Student: The target is a DUF559 domain-containing protein from Candidatus Taylorbacteria: MHSRLPYNKKLTQRARAMRTVSTLSEVLLWNQLKKKKLNGLQFYRQFPIHNYIVDFYCKEIKLAIEIDGAIHQTTRKEDTFRQREIESLGVSFLRFRTSEVEKDIGSVLIRIKNFSS

The starting antibody Fv, numbered sequentially along each chain, is: VH: QVQLKQSGAELVRPGASVKLSCKASGYTFTSRGMNWLKKRPGQGLEWIARIFIDGGSAYYNENFKDKATLTAEKSSSNVYMQLSSLTSEDSAVYFCARPLVRRGPFLPDGLAVWGTGTTVTVSS VL: DIVMTQSQKFMSTSGGDRVSITCKTSQNLYVTVAWFQQKPGQSPKLLIYSASNRFTGVSDRFTGSGSGTEFIFTISYAQSEDLADYFCHQDLFYPQTFGAGTKLELK

In silico complex, binder last:
Amino acid sequence: MHSRLPYNKKLTQRARAMRTVSTLSEVLLWNQLKKKKLNGLQFYRQFPIHNYIVDFYCKEIKLAIEIDGAIHQTTRKEDTFRQREIESLGVSFLRFRTSEVEKDIGSVLIRIKNFSS
Amino acid sequence: QVQLKQSGAELVRPGASVKLSCKASGYTFTSRGMNWLKKRPGQGLEWIARIFIDGGSAYYNENFKDKATLTAEKSSSNVYMQLSSLTSEDSAVYFCARPLVRRGPFLPDGLAVWGTGTTVTVSS
Amino acid sequence: DIVMTQSQKFMSTSGGDRVSITCKTSQNLYVTVAWFQQKPGQSPKLLIYSASNRFTGVSDRFTGSGSGTEFIFTISYAQSEDLADYFCHQDLFYPQTFGAGTKLELK
């Protein structure tokens, strides 16, 4: 059994709510990740870690996946700090732009699979 | 040099169990998953399962989930596969295999490192 | 499960000729197909990964091409040391699957 990451339990309800509202890119990627479809890995959507919620998380390889929108300028410093805090718990990150997921999902899947291999 | 050394040939009776080993050297044992595969004469390779050594989690081909059990021992850099309730259909050569350490999107991918294979013969 | 179909179980060569083996897949694999060589009593050897990339130390006589649902492996000038089984492999989707193989023989 994998060791459990710490997380703020108050985020559980918020994560459940976020799972009911999805962007196109989140839907497209989730359809490829759900039910262990991608290389047998179990992914979770809108997963709480520490004081944050990540777009997708695989416990088996401690991999967080984020889909970043086209505009990201106002929170770059906060994103860097957030990512560093999560990484300090032994979590790795892969980040994709919305356009990569929507227009070249094959490349996205390959990068995820290669990380896990 | 990356190497996977597998245990020696096994001659076993139907209904028994056998535990095969695969010892890794020449790289960080816990960084990548280890795969097990089955090769029967005249047939293609079958993927049995993969274990991620850091957490000990394993993921099995549905056809083998009641046949094979994977475990890992980090201290000795060994991965094990136990095959249970052996029948003649389990007579095969079994390989362990894994990719090279993955760095960046353009590095080689695929099962580049293979063990030497372990022949299991189930005699009636 | 994703079916990897190699329609030719056997292929013959007289030496020096071009040999091509096709792997058709039941689902879009993008470029995520590898090609292996296996000689009797030996472990498989990775030749091509990601459809078209030669693995380190592999002769440039071996090439791969294709994407999506059709992949082609080619030996541009077959030699006696190339007599072996050749098979395609995918590990993008669960479960990992292999082609049944194509045995390259002398005429």

Tutor: Every structure and binding change here is a computational prediction, not an observation.

Student: Assume heavy F52R is introduced first. Is binding predicted to drop?

Tutor: No, it's predicted to rise. The start has no reliable pose, whereas Arg52 in CDR-H2 forms a salt bridge with target Glu60 and hydrogen bonds to the backbone of target Asn39 and Ser116. Phenylalanine can do neither, so these links plausibly anchor the antibody. This becomes the working design.

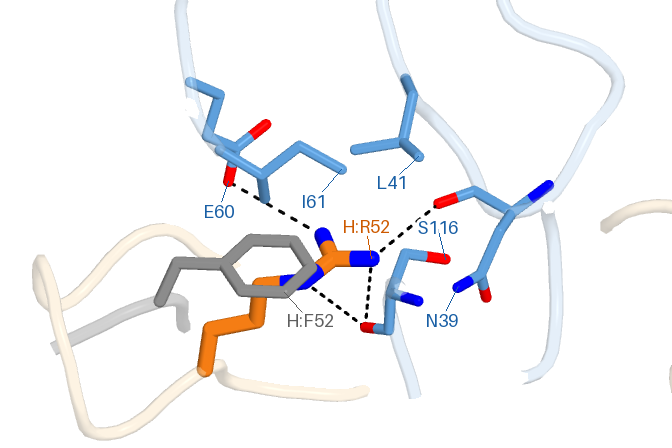
Heavy F52R near target Asn39, Glu60 and Ser116, with the old side chain gray, the new one orange and target residues blue. Here and below, any dashes link polar atoms that lie close in one sampled model; the text follows the consensus of the predictions, so the two can differ.

Student: Does heavy R32D hurt predicted binding?

Tutor: Yes, badly. Arg32 in CDR-H1 only grazes target Ser117, yet with aspartate there is no dependable pose. So faint a contact hardly explains the loss, though charge reversal may matter. Arginine stays.

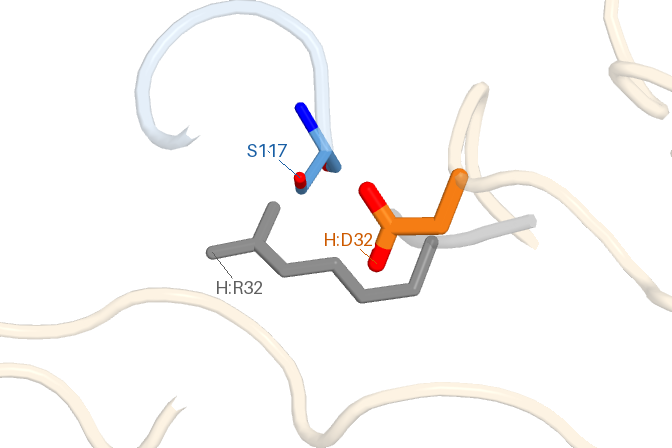
Heavy R32D beside target Ser117.

Student: Is light Y30V predicted to improve on the working design?

Tutor: No, it's a large step backward. Tyr30 in CDR-L1 lies against target Ile105, Gly106 and Leu109, a hydrophobic helical surface. Valine leaves the pose uncertain, probably because it is too short to cover that patch. We keep tyrosine.

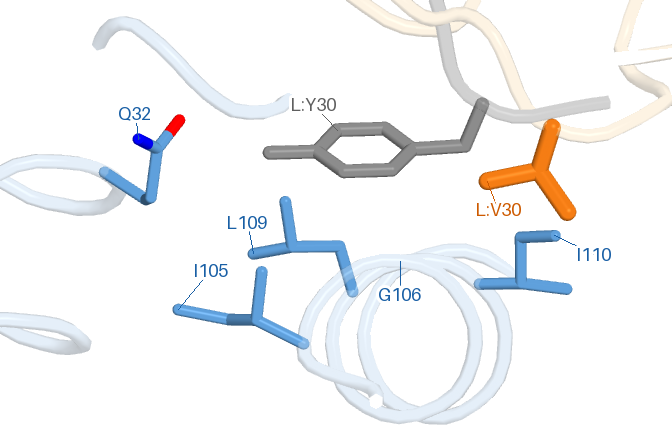
Light Y30V with target Ile105, Gly106 and Leu109.

Student: Would heavy P105A + light L92I likely compromise the hold on the target?

Tutor: Yes, likely severely. Pro105 in CDR-H3 brushes target Asn114, while Leu92 in CDR-L3 skims target Lys37, Leu38, Asn39, Leu109 and Lys113. With both changed, the model finds no convincing placement. Lost rigidity or altered branching could disturb the loops, but neither edit can be singled out. Both are dropped.

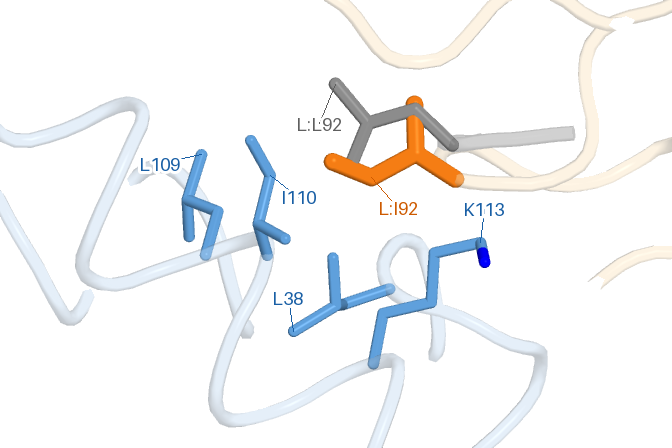
Light L92I among target Leu38, Leu109, Ile110 and Lys113.

Student: Is heavy R50H likely to make the antibody stickier?

Tutor: No, likely less sticky. Arg50 in CDR-H2 hydrogen bonds to the backbone of target Asn39, and with histidine the pose becomes unreliable. The shorter, mostly neutral side chain may lack the reach or charge this site suits. Arg50 remains.

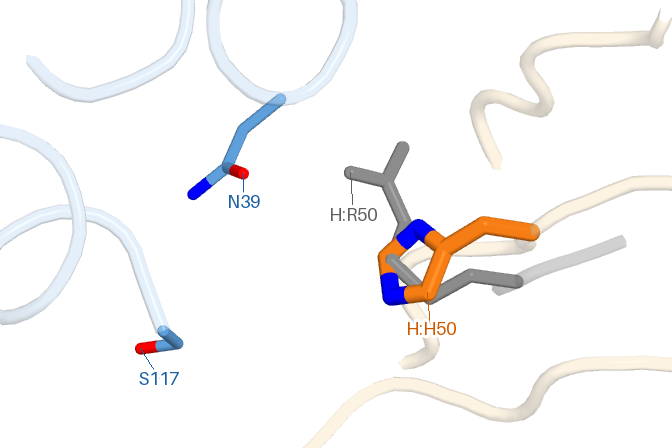
Heavy R50H near target Asn39 and Ser117.

Student: Estimate whether heavy R32E improves, impairs or maintains binding.

Tutor: It likely impairs it greatly. Arginine's faint touch on target Ser117 again gives way to an uncertain pose, so the edit is discarded. Both acids fare poorly, perhaps because Ser117 ends the modelled chain, where a terminal carboxylate would repel them.

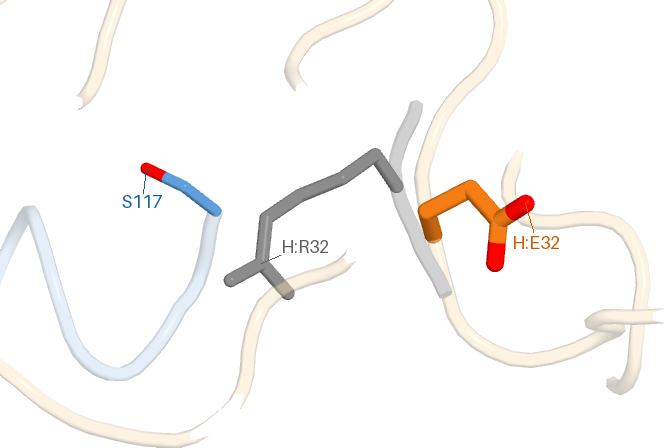
Heavy R32E beside target Ser117.

Student: Suppose we make heavy G104N + light D91N. Is binding predicted to fall?

Tutor: No, it's predicted to rise, and both edits are kept. In CDR-H3, Gly104 has no stable contact, while Asn104 grazes target Asn114. In CDR-L3, Asn91 gives up aspartate's salt bridge and packing with target Lys113, retaining only a light touch. Meanwhile, heavy Leu107 gains a backbone hydrogen bond to target Asn114. A better seated CDR-H3 may outweigh the lost charge pair, but the credit can't be divided.

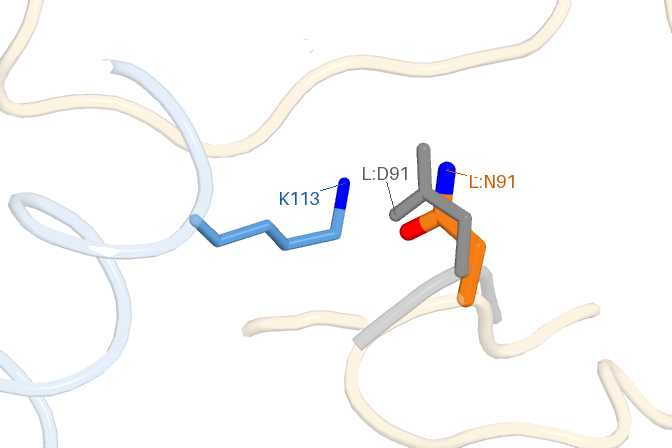
Light D91N next to target Lys113.

Student: Does heavy P105K harm binding in the model?

Tutor: Yes, greatly. Pro105 now hydrogen bonds through its backbone to target Asn114; with lysine, no trustworthy pose emerges. Proline's ring probably holds the loop in shape, which would also fit the round with alanine here. Proline stays.

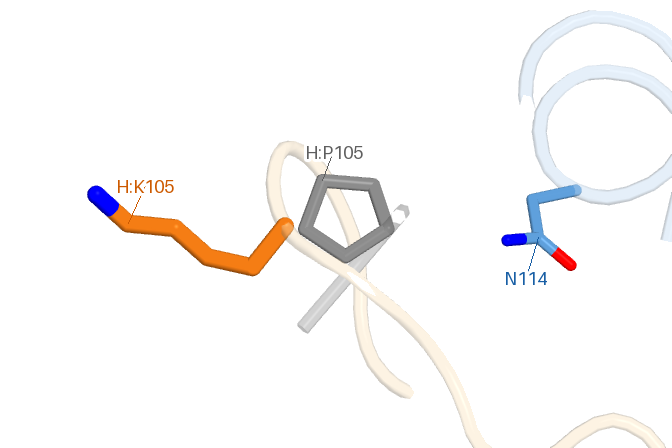
Heavy P105K beside target Asn114.

Student: Is the heavy F106Y variant expected to beat the working design?

Tutor: Yes, it's a predicted improvement, and we carry it forward. Phe106 in CDR-H3 rests against target Arg111. Tyrosine keeps that contact, hydrogen bonds to the same arginine and also packs against target Ser107, so its hydroxyl seems to suit this polar part of the helix. Elsewhere, heavy Arg32 settles onto target Ser117, and heavy Arg52 regains its hydrogen bond to the backbone of target Ser116.

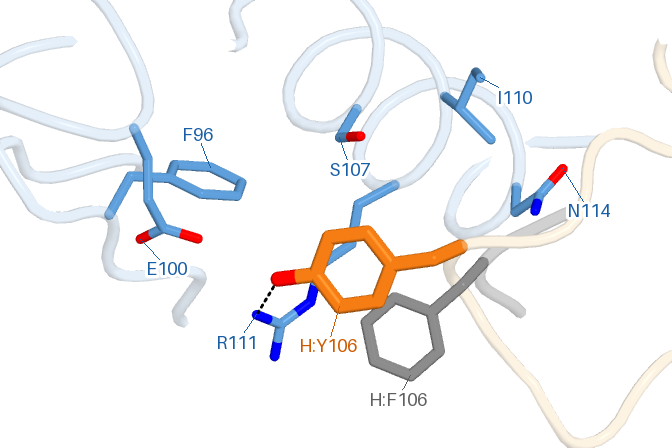
Heavy F106Y with target Ser107, Arg111 and their neighbors.

Student: Would heavy L107I likely weaken the hold?

Tutor: Unlikely; the hold probably tightens, so isoleucine is adopted. Both residues make the same backbone hydrogen bond from CDR-H3 to target Asn114, leaving the gain unexplained by contacts. Branching nearer the backbone might steady the loop.

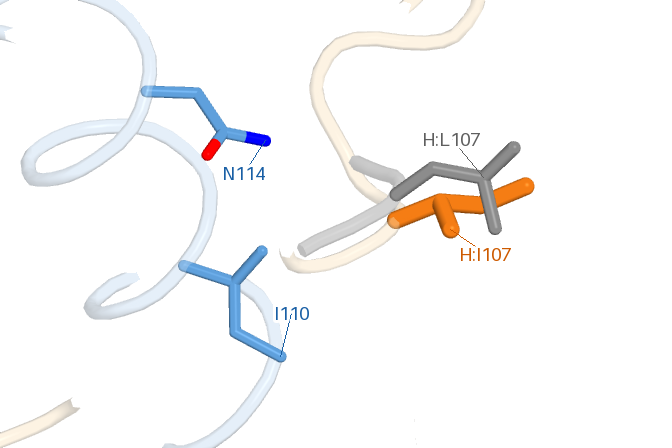
Heavy L107I near target Ile110 and Asn114.

Student: Is heavy P108A + light T32V likely to make it stickier?

Tutor: Yes, likely stickier, and both join the working design. Ala108 in CDR-H3 packs against target Ile110, as proline does. In CDR-L1, Thr32 only brushes that isoleucine, whereas Val32 sits against it. Light Tyr30 also picks up packing with target Leu109 as light Phe93 loses it. Replacing a hydroxyl with a methyl suits a hydrophobic neighbor, though neither edit is tested alone.

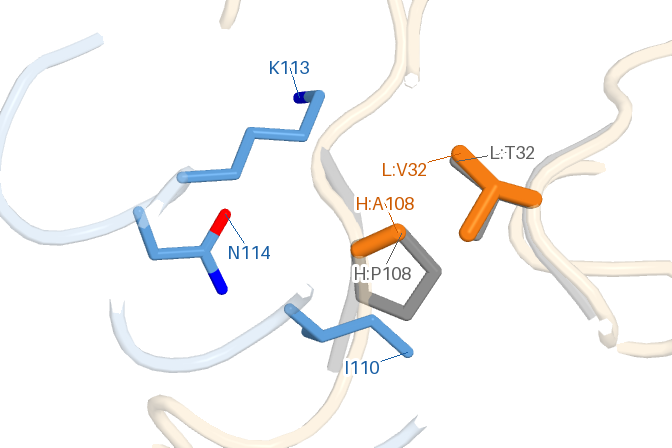
Heavy P108A + light T32V around target Ile110, Lys113 and Asn114.

Student: What is your estimate for heavy R103S: better, worse or level?

Tutor: Likely level. Neither arginine nor serine at this CDR-H3 position makes lasting contact with the target, which may explain the indifference. The working design is unchanged.

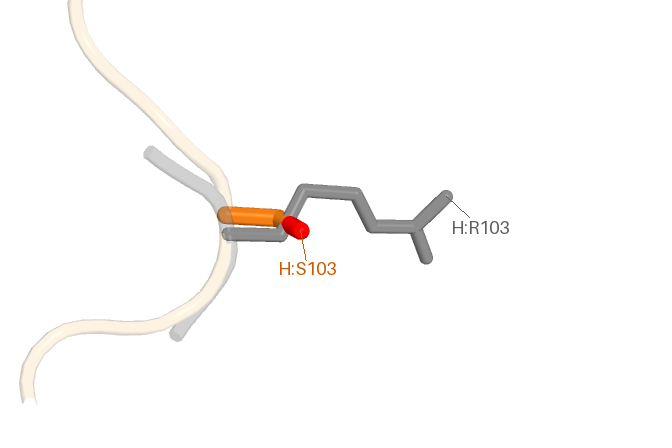
Heavy R103S, with no target residue close enough to draw.

Student: Assume heavy G55N + heavy R103S. Is binding predicted to drop?

Tutor: No, it's predicted to stay about level. Unlike glycine, Asn55 in CDR-H2 reaches the target, hydrogen bonding to its Glu60, while position 103 still has no steady partner. The new bond may merely replace one to water. Neither edit is kept.

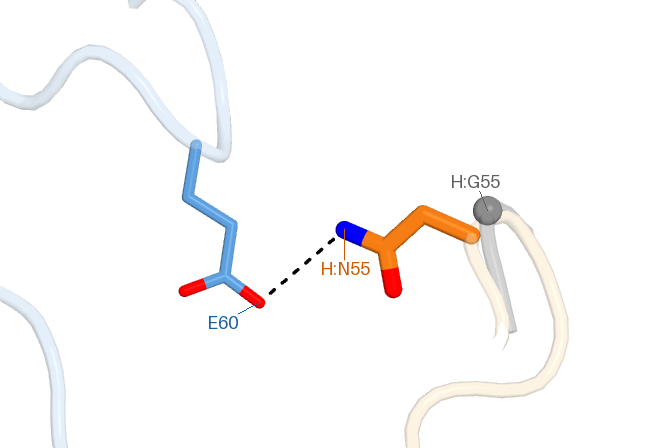
Heavy G55N near target Glu60.

Student: Does heavy Y59Q hurt predicted binding?

Tutor: No, it's essentially unchanged. Either side chain at this CDR-H2 position packs against target Gly40. Light Leu92 gains packing with target Leu38 and a backbone-to-backbone hydrogen bond with target Asn39. However, heavy Arg50 and light Tyr94 lose their contacts with that asparagine, and light Asn91 loses its packing with target Lys113. These shifts may cancel, and Tyr59 stays.

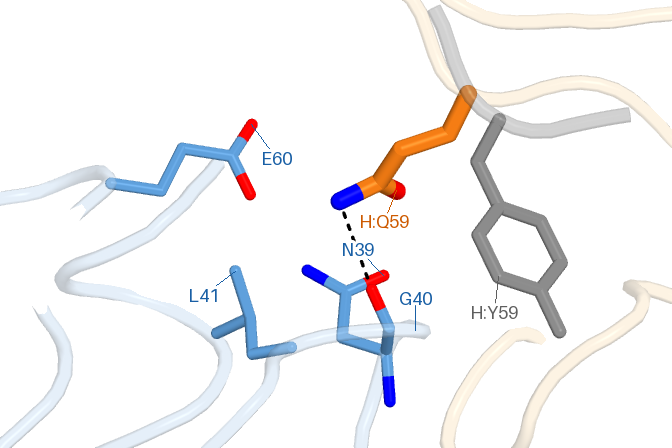
Heavy Y59Q near target Asn39, Gly40 and Glu60.

Student: Which design is best overall?

Tutor: The one carrying heavy F52R + G104N + F106Y + L107I + P108A and light T32V + D91N. It has a confident modelled interface and is predicted to bind far better than the start: VH: QVQLKQSGAELVRPGASVKLSCKASGYTFTSRGMNWLKKRPGQGLEWIARIRIDGGSAYYNENFKDKATLTAEKSSSNVYMQLSSLTSEDSAVYFCARPLVRRNPYIADGLAVWGTGTTVTVSS VL: DIVMTQSQKFMSTSGGDRVSITCKTSQNLYVVVAWFQQKPGQSPKLLIYSASNRFTGVSDRFTGSGSGTEFIFTISYAQSEDLADYFCHQNLFYPQTFGAGTKLELK

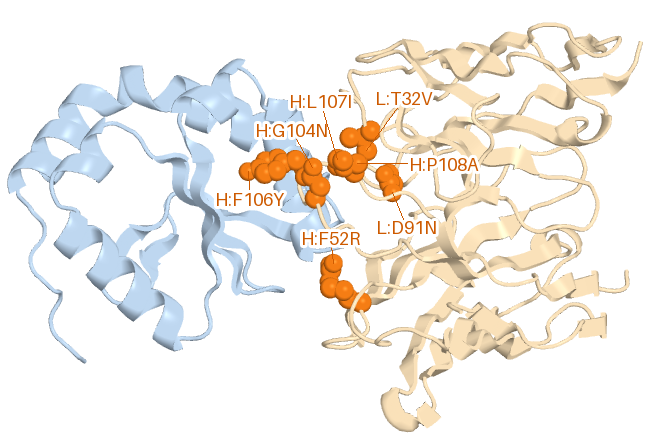
The final complex, with the target pale blue, the antibody pale orange and side chains that differ from the start as orange spheres.

Student: What does this target want from a binder?

Tutor: On its helix, the predictions favor hydrophobic cover: a large aromatic at light 30 over target Ile105, Gly106 and Leu109, and small nonpolar residues at light 32 and heavy 108 against target Ile110. They favor heavy Tyr106 against target Ser107 and Arg111, although its hydrogen bond is absent from the final model. Heavy Pro105 and Ile107 present their backbones to target Asn114, and neutral light Asn91 suffices against target Lys113.

At the target's loops and tail, they favor arginines: heavy Arg52 for target Glu60 and the Ser116 backbone, heavy Arg50 for the target Asn39 backbone, and heavy Arg32 against target Ser117. Heavy Gly33 and Ser57 add hydrogen bonds to target Ser117 and Glu60, respectively, while light Phe93 and Tyr94 and heavy Tyr59 cover target Lys37 through Gly40.

The predictions argue against acids at heavy 32, histidine at heavy 50, valine at light 30 and replacing heavy Pro105. An extra hydrogen bond to target Glu60 from heavy 55 brings no clear predicted gain.